# Mutating a minibinder against a DUF2283 domain

The target is a DUF2283 domain-containing protein from Actinomycetes.

Target sequence: MRVTFDAEDNVGYIHFVEEPMPDRSARRIVAEDERGSAVVLDFDGEGRLIGVELLSARRQLHPDLLGTADRVG

Starting binder sequence: LFVLELTSAELDKLAAALEDSPGKKTGLIEKILAIFRDKMKELADKVDREKFAAILIRQVRAEKRRKRKKAASRAAQ

Structure prediction before any mutation:
């Protein structure tokens, strides 16, 4: 399991699977609270959870988790 | 709080709409609302039309940026 953090865009992603097979998720669930904090659940074609995207990472992820994440921006 | 499930067909249509309207938000919002008309009806009490379209645009753009940055990182190795 790998966590990446794009500080420029304030986006975090939790990668449950490193080997992408097709590149695109087959299904997504998008949830948003009233403050505009959104989370995206990515699933493969067999219904397995492959990743979670946090669109307001500094608000949505604990600072300790962000501190250990791989920076990509 | 709202929750929206997206199918692969809807994701394909959303990606295509974003490619056709790279700089114009007004026409893009209407295209997105047409793709998701039935689901928007179900959520109408919880989210307005512009916010609904904006989160769909934002999540696709975030994925595209992430994949672009991943490709650049692999090329630099």
């Amino acid at each position: 399991m790998r966590v990446t953090f794009d500080a420029e865009d304030n986006v975090g992603y939790i990668h449950f699977v490193e080997e992408p097979m097709p590149d695109r998720s087959a299904r997504r669930i998008v949830a948003e609270d009233e403050r505009g904090s959104a989370v995206v659940l990515d699933f493969d074609g067999e219904g397995r959870l492959i990743g979670v995207e946090l669109l307001s990472a500094r608000r949505q992820l604990h600072p300790d988790l962000l501190g250990t994440a791989d920076r990509v921006g | 709080l709202f929750v929206l499930e997206l199918t692969s067909a809807e994701l394909d249509k959303l990606a295509a709409a974003l490619e056709d309207s790279p700089g114009k938000k007004t026409g893009l919002i209407e295209k997105i609302l047409a793709i998701f008309r039935d689901k928007m009806k179900e959520l109408a009490d919880k989210v307005d039309r512009e916010k609904f379209a904006a989160i769909l645009i934002r999540q696709v753009r975030a994925e595209k940026r992430r994949k672009r940055k991943k490709a650049a990182s692999r090329a630099a190795q």

Every structure and every effect on binding described here comes from computation, not from experiment.

## Helix 3 near the target's Y13 and E53

Q: Step 1 makes the binder mutations L11→I, R65→A and R66→I. L11, in helix 1, packs against target R28. In helix 3, R65 forms a salt bridge with target D9, while R66 rests on target Y13 and pairs with target E53. Are these mutations predicted to hurt binding?

A: Yes, predicted binding suffers badly, and the starting design remains the incumbent, the best so far. The variant has no reliable pose. Removing positive charges that face acidic residues is a plausible cause, but no single mutation can be blamed.

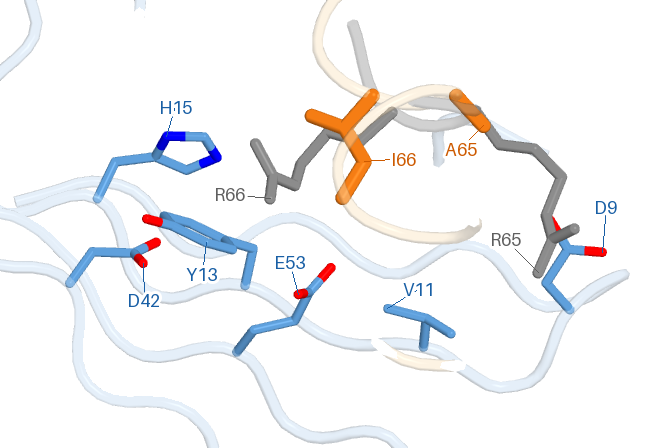
R66→I and R65→A laid onto the earlier pose near target D9, Y13 and E53, with old side chains gray, new ones orange and target residues blue. Only one of the repeated predictions is pictured each time, with dashes for its possible hydrogen bonds; only those that persist from model to model count as bonds in the text.

Q: Step 2 tries R66→K alone, at the binder arginine touching target Y13 and E53. Does it leave predicted binding intact?

A: No, it impairs predicted binding, and the pose is uncertain. Lysine keeps the charge, so charge alone seems insufficient. Arginine's flat guanidinium group may be needed to lie against the tyrosine while reaching the glutamate.

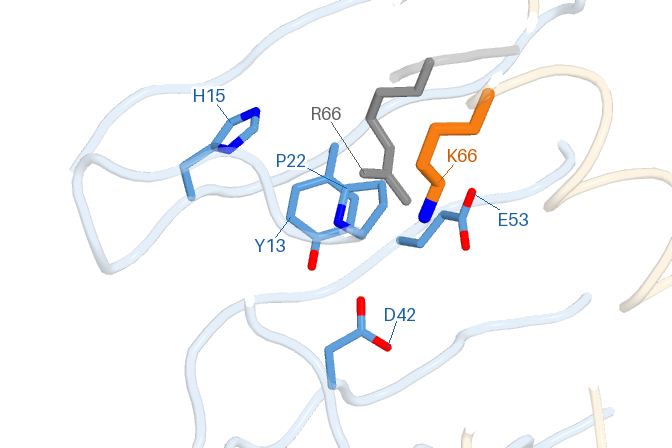
R66→K with target Y13, H15, D42 and E53.

Q: Step 3 combines F2→P and R66→S. Binder F2, in strand 1, packs on target E32 and hydrogen-bonds to it backbone to backbone; R66 meets target Y13 and E53. Is the pair predicted to be harmful or helpful?

A: Very harmful, apparently, and no dependable pose emerges. Proline lacks the backbone NH used in strand pairing, and serine is short and uncharged, so either could be responsible.

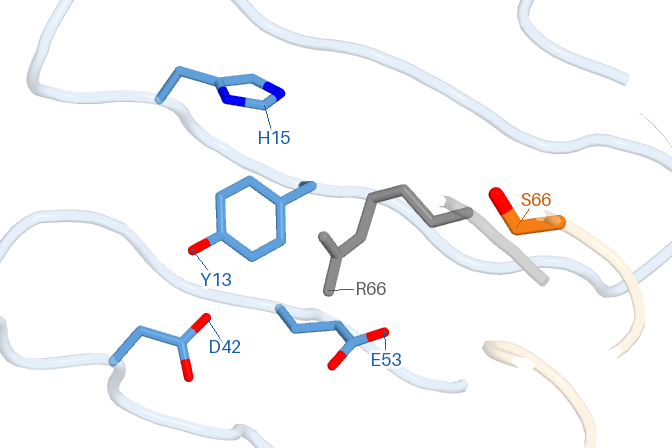
R66→S with target Y13, H15, D42 and E53.

## Along helix 3

Q: Step 4 introduces I55→R and Q59→F midway along binder helix 3, where I55 packs on target E32 and Q59 hydrogen-bonds to target R28. Does the variant show enhanced predicted affinity over the incumbent?

A: No, it is greatly diminished, and the model cannot place the binder with confidence. Both new side chains are larger and may crowd the interface, and phenylalanine cannot replace glutamine's hydrogen bond.

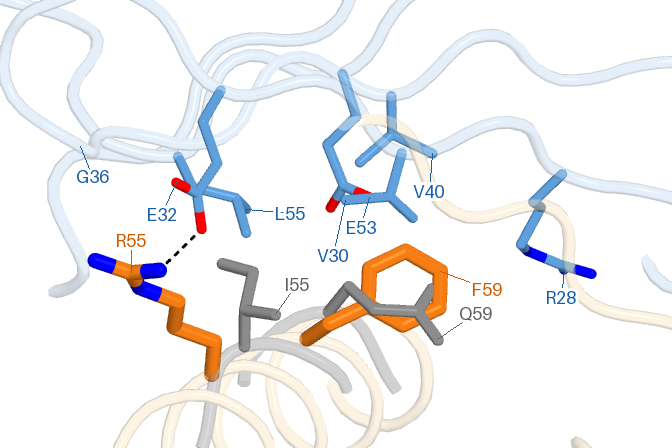
Q59→F and I55→R with target R28, V30, E32, V40 and L55.

Q: Step 5 makes L11→T, I55→V and K69→R. Binder L11 touches target R28, I55 touches target E32, and K69, late in helix 3, forms salt bridges with target D6, E8 and D9. What does this do to predicted affinity?

A: It reduces it. The smaller T11 and V55 only graze the target. R69 keeps the bridge to target D6 and packs on target V72, but gives up E8 and D9. Thinner packing and lost charge pairs may both contribute.

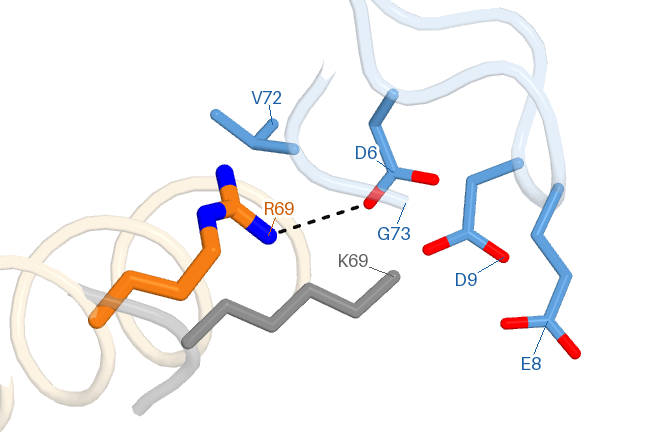
K69→R with target D6, E8, D9 and V72.

## Strand 1 and the ends of the helix 3 contact

Q: Step 6 is L4→F in binder strand 1, where L4 pairs its backbone with target V30. Is this mutation predicted to hurt binding?

A: No, it is predicted to help, and the variant becomes the incumbent. F4 keeps the backbone pairing and also packs on V30, probably because the larger ring covers hydrophobic surface that leucine leaves open. Other contacts rearrange: binder L1 and V3 now touch target E32 and A31, while binder I55 leaves target E32.

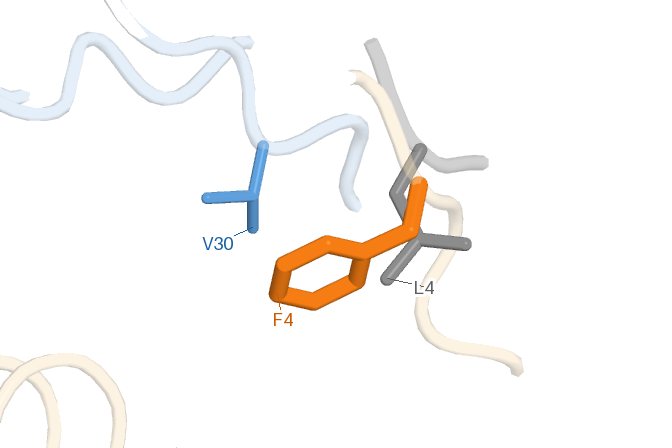
L4→F with target V30.

Q: Step 7 tests K51→R in helix 3. In the incumbent, binder K51 forms a salt bridge with target E32 and hydrogen-bonds to the backbone of target G36. Does modelled binding stay intact?

A: No, it is impaired. The pose shifts, R51 finds no stable partner, and binder I55 loses its packing on target A38 and L55. Lysine's compact amino group may fit this site better than a broad guanidinium.

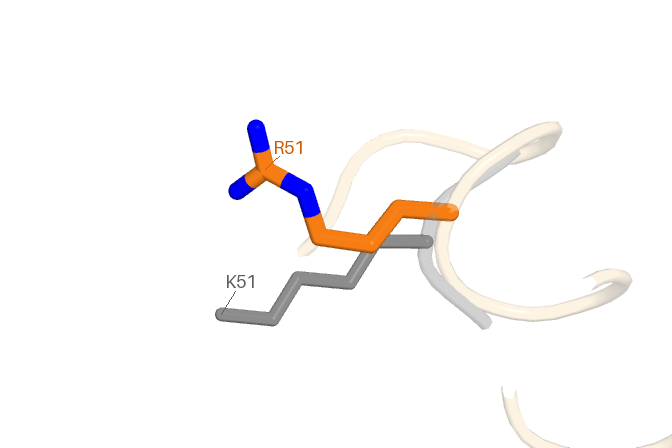
K51→R, with the old binder laid onto the new pose and no target residue close enough to be drawn.

Q: Step 8 makes K69→R on its own. In the incumbent's model, binder K69 hydrogen-bonds to the backbone of target R71 and packs on target V72. Is the mutation predicted to be harmful or helpful?

A: Harmful, apparently. R69 stays on V72 but trades the backbone hydrogen bond for a salt bridge with target D6. Farther away, binder K51 loses target G36 and I55 loses target A38. The new bridge seemingly fails to make up for these losses.

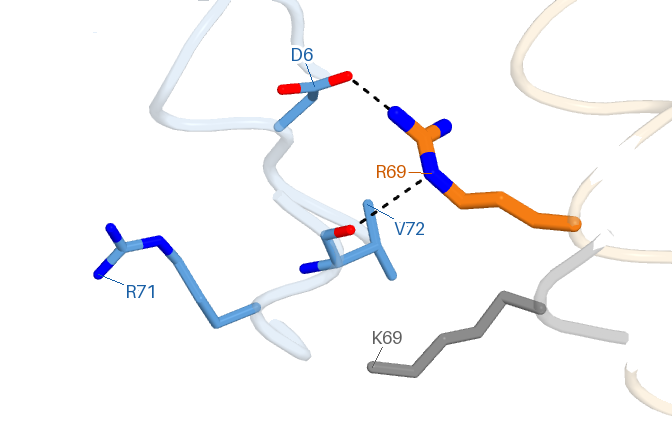
K69→R with target D6, R71 and V72.

## The middle and far end of helix 3

Q: Step 9 puts R66→L at the binder position contacting target Y13 and E53. Is predicted affinity enhanced over the incumbent?

A: No, it is sharply diminished, with no trustworthy pose. Leucine could pack against a tyrosine but cannot pair with a glutamate. Together with the lysine result, this suggests that the site needs both arginine's charge and its shape.

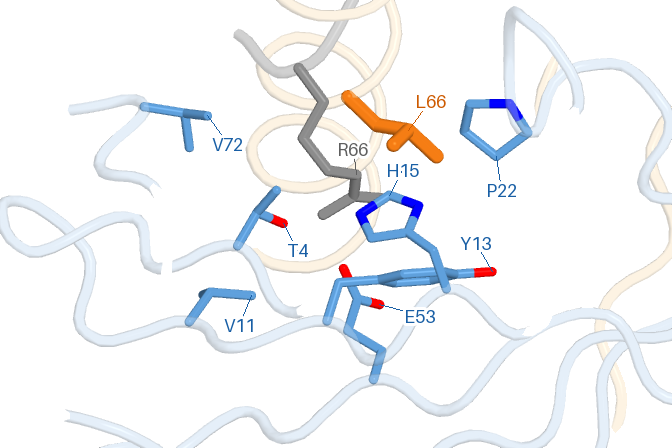
R66→L laid onto the earlier pose, with target V11, Y13, H15 and E53.

Q: Step 10 brings R65→K, K67→Y and A72→I, all in helix 3. Binder R65 now bridges to target D6 and E8, K67 brushes target D23, and A72 has no lasting target contact. What happens to predicted affinity?

A: It falls. K65 pairs with target D6, E8 and D9, Y67 packs on target P20, and I72 stays unengaged. However, the pose shifts, and binder F2 moves its backbone pairing from target E32 to V30. That slip along the strand may outweigh the local gains, though which mutation causes it is unclear.

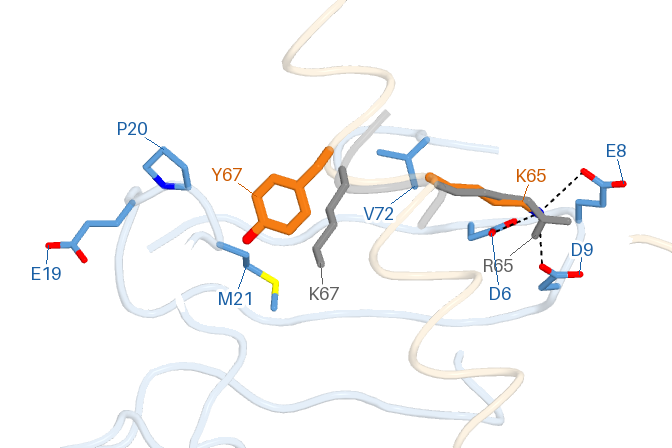
R65→K and K67→Y with target D6, E8, D9 and P20.

Q: Step 11 is Q59→W. Binder Q59 hydrogen-bonds to target R28 and packs on target V40. Is binding expected to suffer?

A: Yes, severely, and the predicted complex is unreliable. Both aromatics tried here appear in variants that rank far lower, so the site probably has room for a slim polar side chain but not a bulky ring.

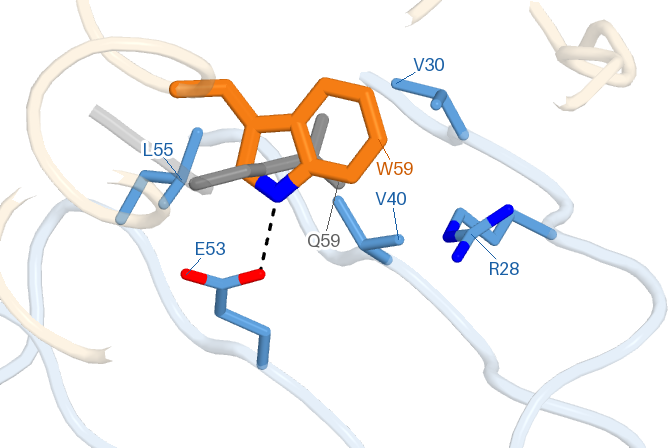
Q59→W with target R28, V30, V40 and L55.

Q: Step 12 tries K70→W, where binder K70 lightly touches the target loop at E19, P20 and M21. Does predicted binding hold up?

A: No, it weakens. W70 packs on target E19 and M21, but binder R66 now sits near the like-charged target R28, and binder K51 and I55 lose target G36 and A38. The ring may gain its contacts by unsettling the rest of the helix.

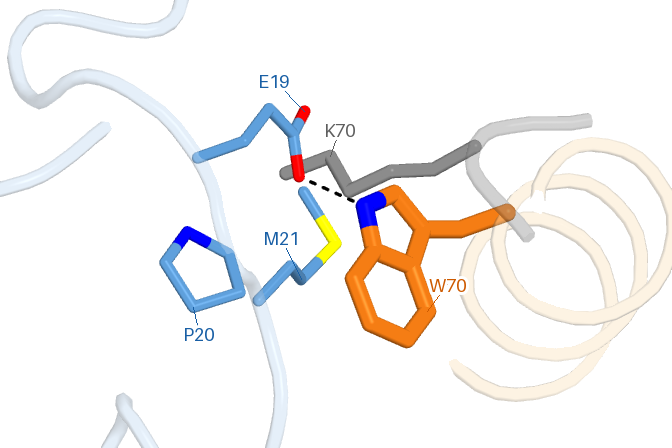
K70→W with target E19, P20 and M21.

## Strand 1 together with the helices

Q: Step 13 combines F4→V, E19→R and E63→Q. Binder F4 pairs with and packs on target V30, binder E19 in helix 1 has no steady partner, and E63 in helix 3 forms a salt bridge with target R28. Is the set predicted to be harmful or helpful?

A: Harmful, it seems. V4 keeps the backbone pairing but loses the packing, Q63 offers R28 only a neutral hydrogen bond, and R19 remains unengaged. The result fits a preference for a large side chain at position 4, although the lost salt bridge could matter as much.

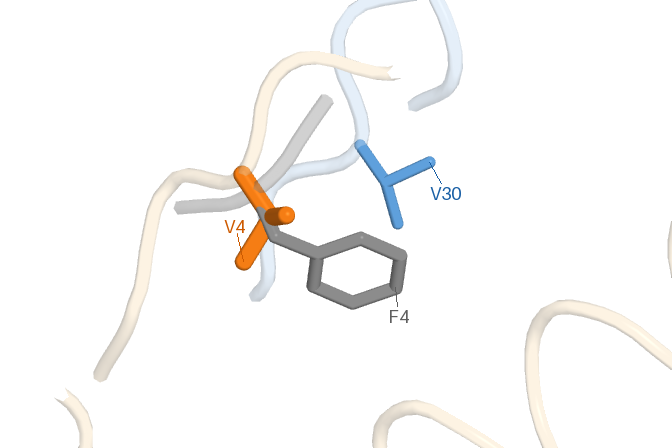
F4→V with target V30.

Q: Step 14 makes L1→G, L28→A and R58→K. Binder L1, at the N-terminus, packs on target E32, and L28 in helix 2 has no consistent target contact. R58 in helix 3 hydrogen-bonds to the backbones of target D9 and L55 and packs on the latter. Is predicted affinity enhanced over the incumbent?

A: Yes, enhanced, and all three mutations are carried forward. G1 hardly touches E32, and A28 stays unengaged. K58 keeps the backbone hydrogen bonds and packs on target D9 and V11, while binder R61 gains a salt bridge with D9. A closer fit around D9 may explain the gain, but no mutation is tested alone.

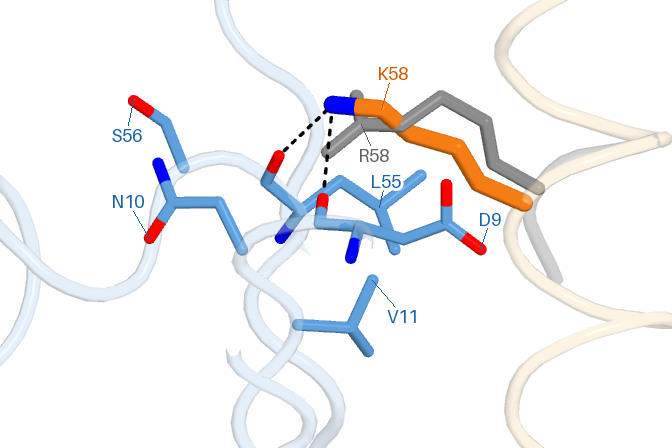
R58→K with target D9, V11 and L55.

## Basic residues of helix 3 and the start of helix 1

Q: Step 15 pairs R66→N with K70→H. Binder R66 contacts target Y13 and E53 and lies near target R28, while K70 now forms a salt bridge with target E19. What does the pair do to predicted affinity?

A: It reduces it greatly. N66 has no stable contact, and H70 merely skims target P20. Losing both salt bridges is the likely cause, and the earlier single mutations make position 66 the stronger suspect.

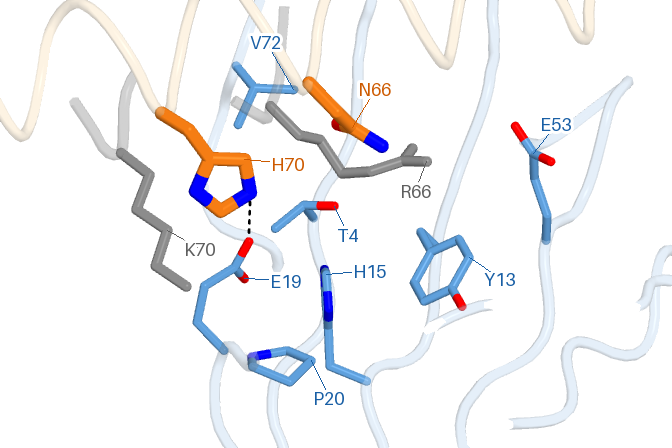
R66→N and K70→H with target Y13, E19, P20 and E53.

Q: Step 16 applies K51→R to the current incumbent, whose K51 still reaches target E32 and the backbone of target G36. Is it predicted to hurt binding here?

A: Yes, predicted binding suffers heavily. R51 keeps the E32 salt bridge but packs on G36 instead of hydrogen-bonding to it. Binder F2, L6 and L11 also lose packing on target A31, V30 and R28, respectively. The G36 hydrogen bond disappears in both arginine variants, suggesting that it helps seat the binder.

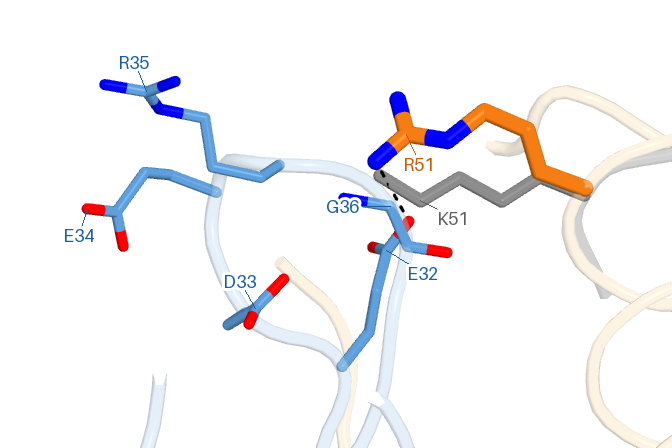
K51→R, with the old binder laid onto the new pose, beside target E32, R35 and G36.

Q: Step 17 makes S8→A and R65→K. Binder S8, in helix 1, packs on target A26 and pairs with its backbone, and R65 bridges to target D6, E8 and D9. Do they leave predicted binding intact?

A: Yes, and they improve it, so both enter the incumbent. A8 and K65 keep nearly the same contacts. Binder Q59 regains packing on target V40, and binder R66 no longer crowds target R28. Easing that repulsion may help, but the local contacts do not explain the gain. R65→K also appears in the lower-ranked step 10 and is never isolated.

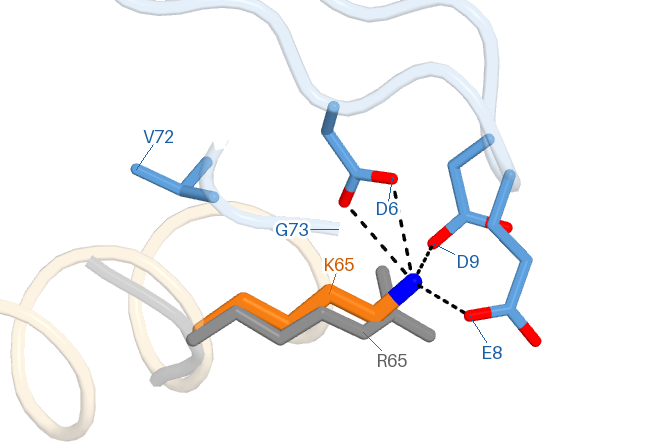
R65→K with target D6, E8 and D9.

## The whole interface

The best design is the one from step 17, carrying L1→G, L4→F, S8→A, L28→A, R58→K and R65→K. Its predicted binding is far better than the starting design's, and its interface is modelled with confidence.

Final binder sequence: GFVFELTAAELDKLAAALEDSPGKKTGAIEKILAIFRDKMKELADKVDREKFAAILIKQVRAEKKRKRKKAASRAAQ

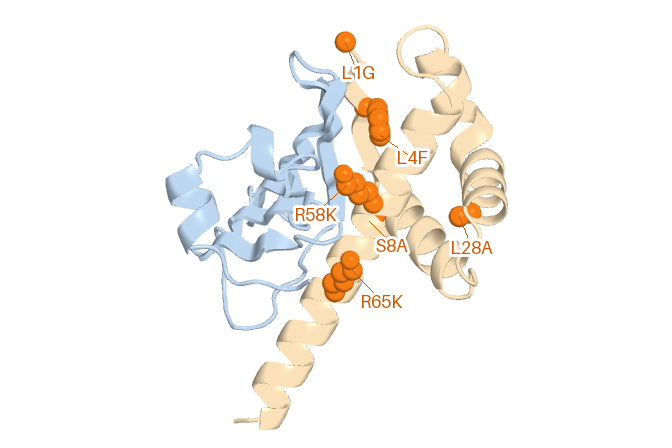
The final complex, with the target pale blue, the binder pale orange and the side chains that differ from the start as orange spheres.

The predictions favor a binder that pairs with the target's strand, using the backbones of binder positions 2, 4, 6 and 8 against target E32, V30, R28 and A26. A large hydrophobic side chain at position 4, phenylalanine among those tried, covers target V30.

Along helix 3, they favor arginine at 66 for target Y13 and E53, lysine at 51 for target E32 and G36, and slim, polar glutamine at 59 for target R28. Lysine also outperforms arginine at 69 and tryptophan at 70. With less direct evidence, they support isoleucine at 55 against target A38 and L55, glutamate at 63 opposite target R28, and basic residues at 58, 61 and 65 facing the target's acidic stretch of D6, E8 and D9.

They disfavor replacing binder R66, putting a bulky ring at 59, and swapping lysine for arginine at 51 or 69. Proline in the pairing strand is also suspect. On this target, keeping a charge or adding a local contact does not guarantee better predicted binding, especially when the rest of the interface moves to accommodate it.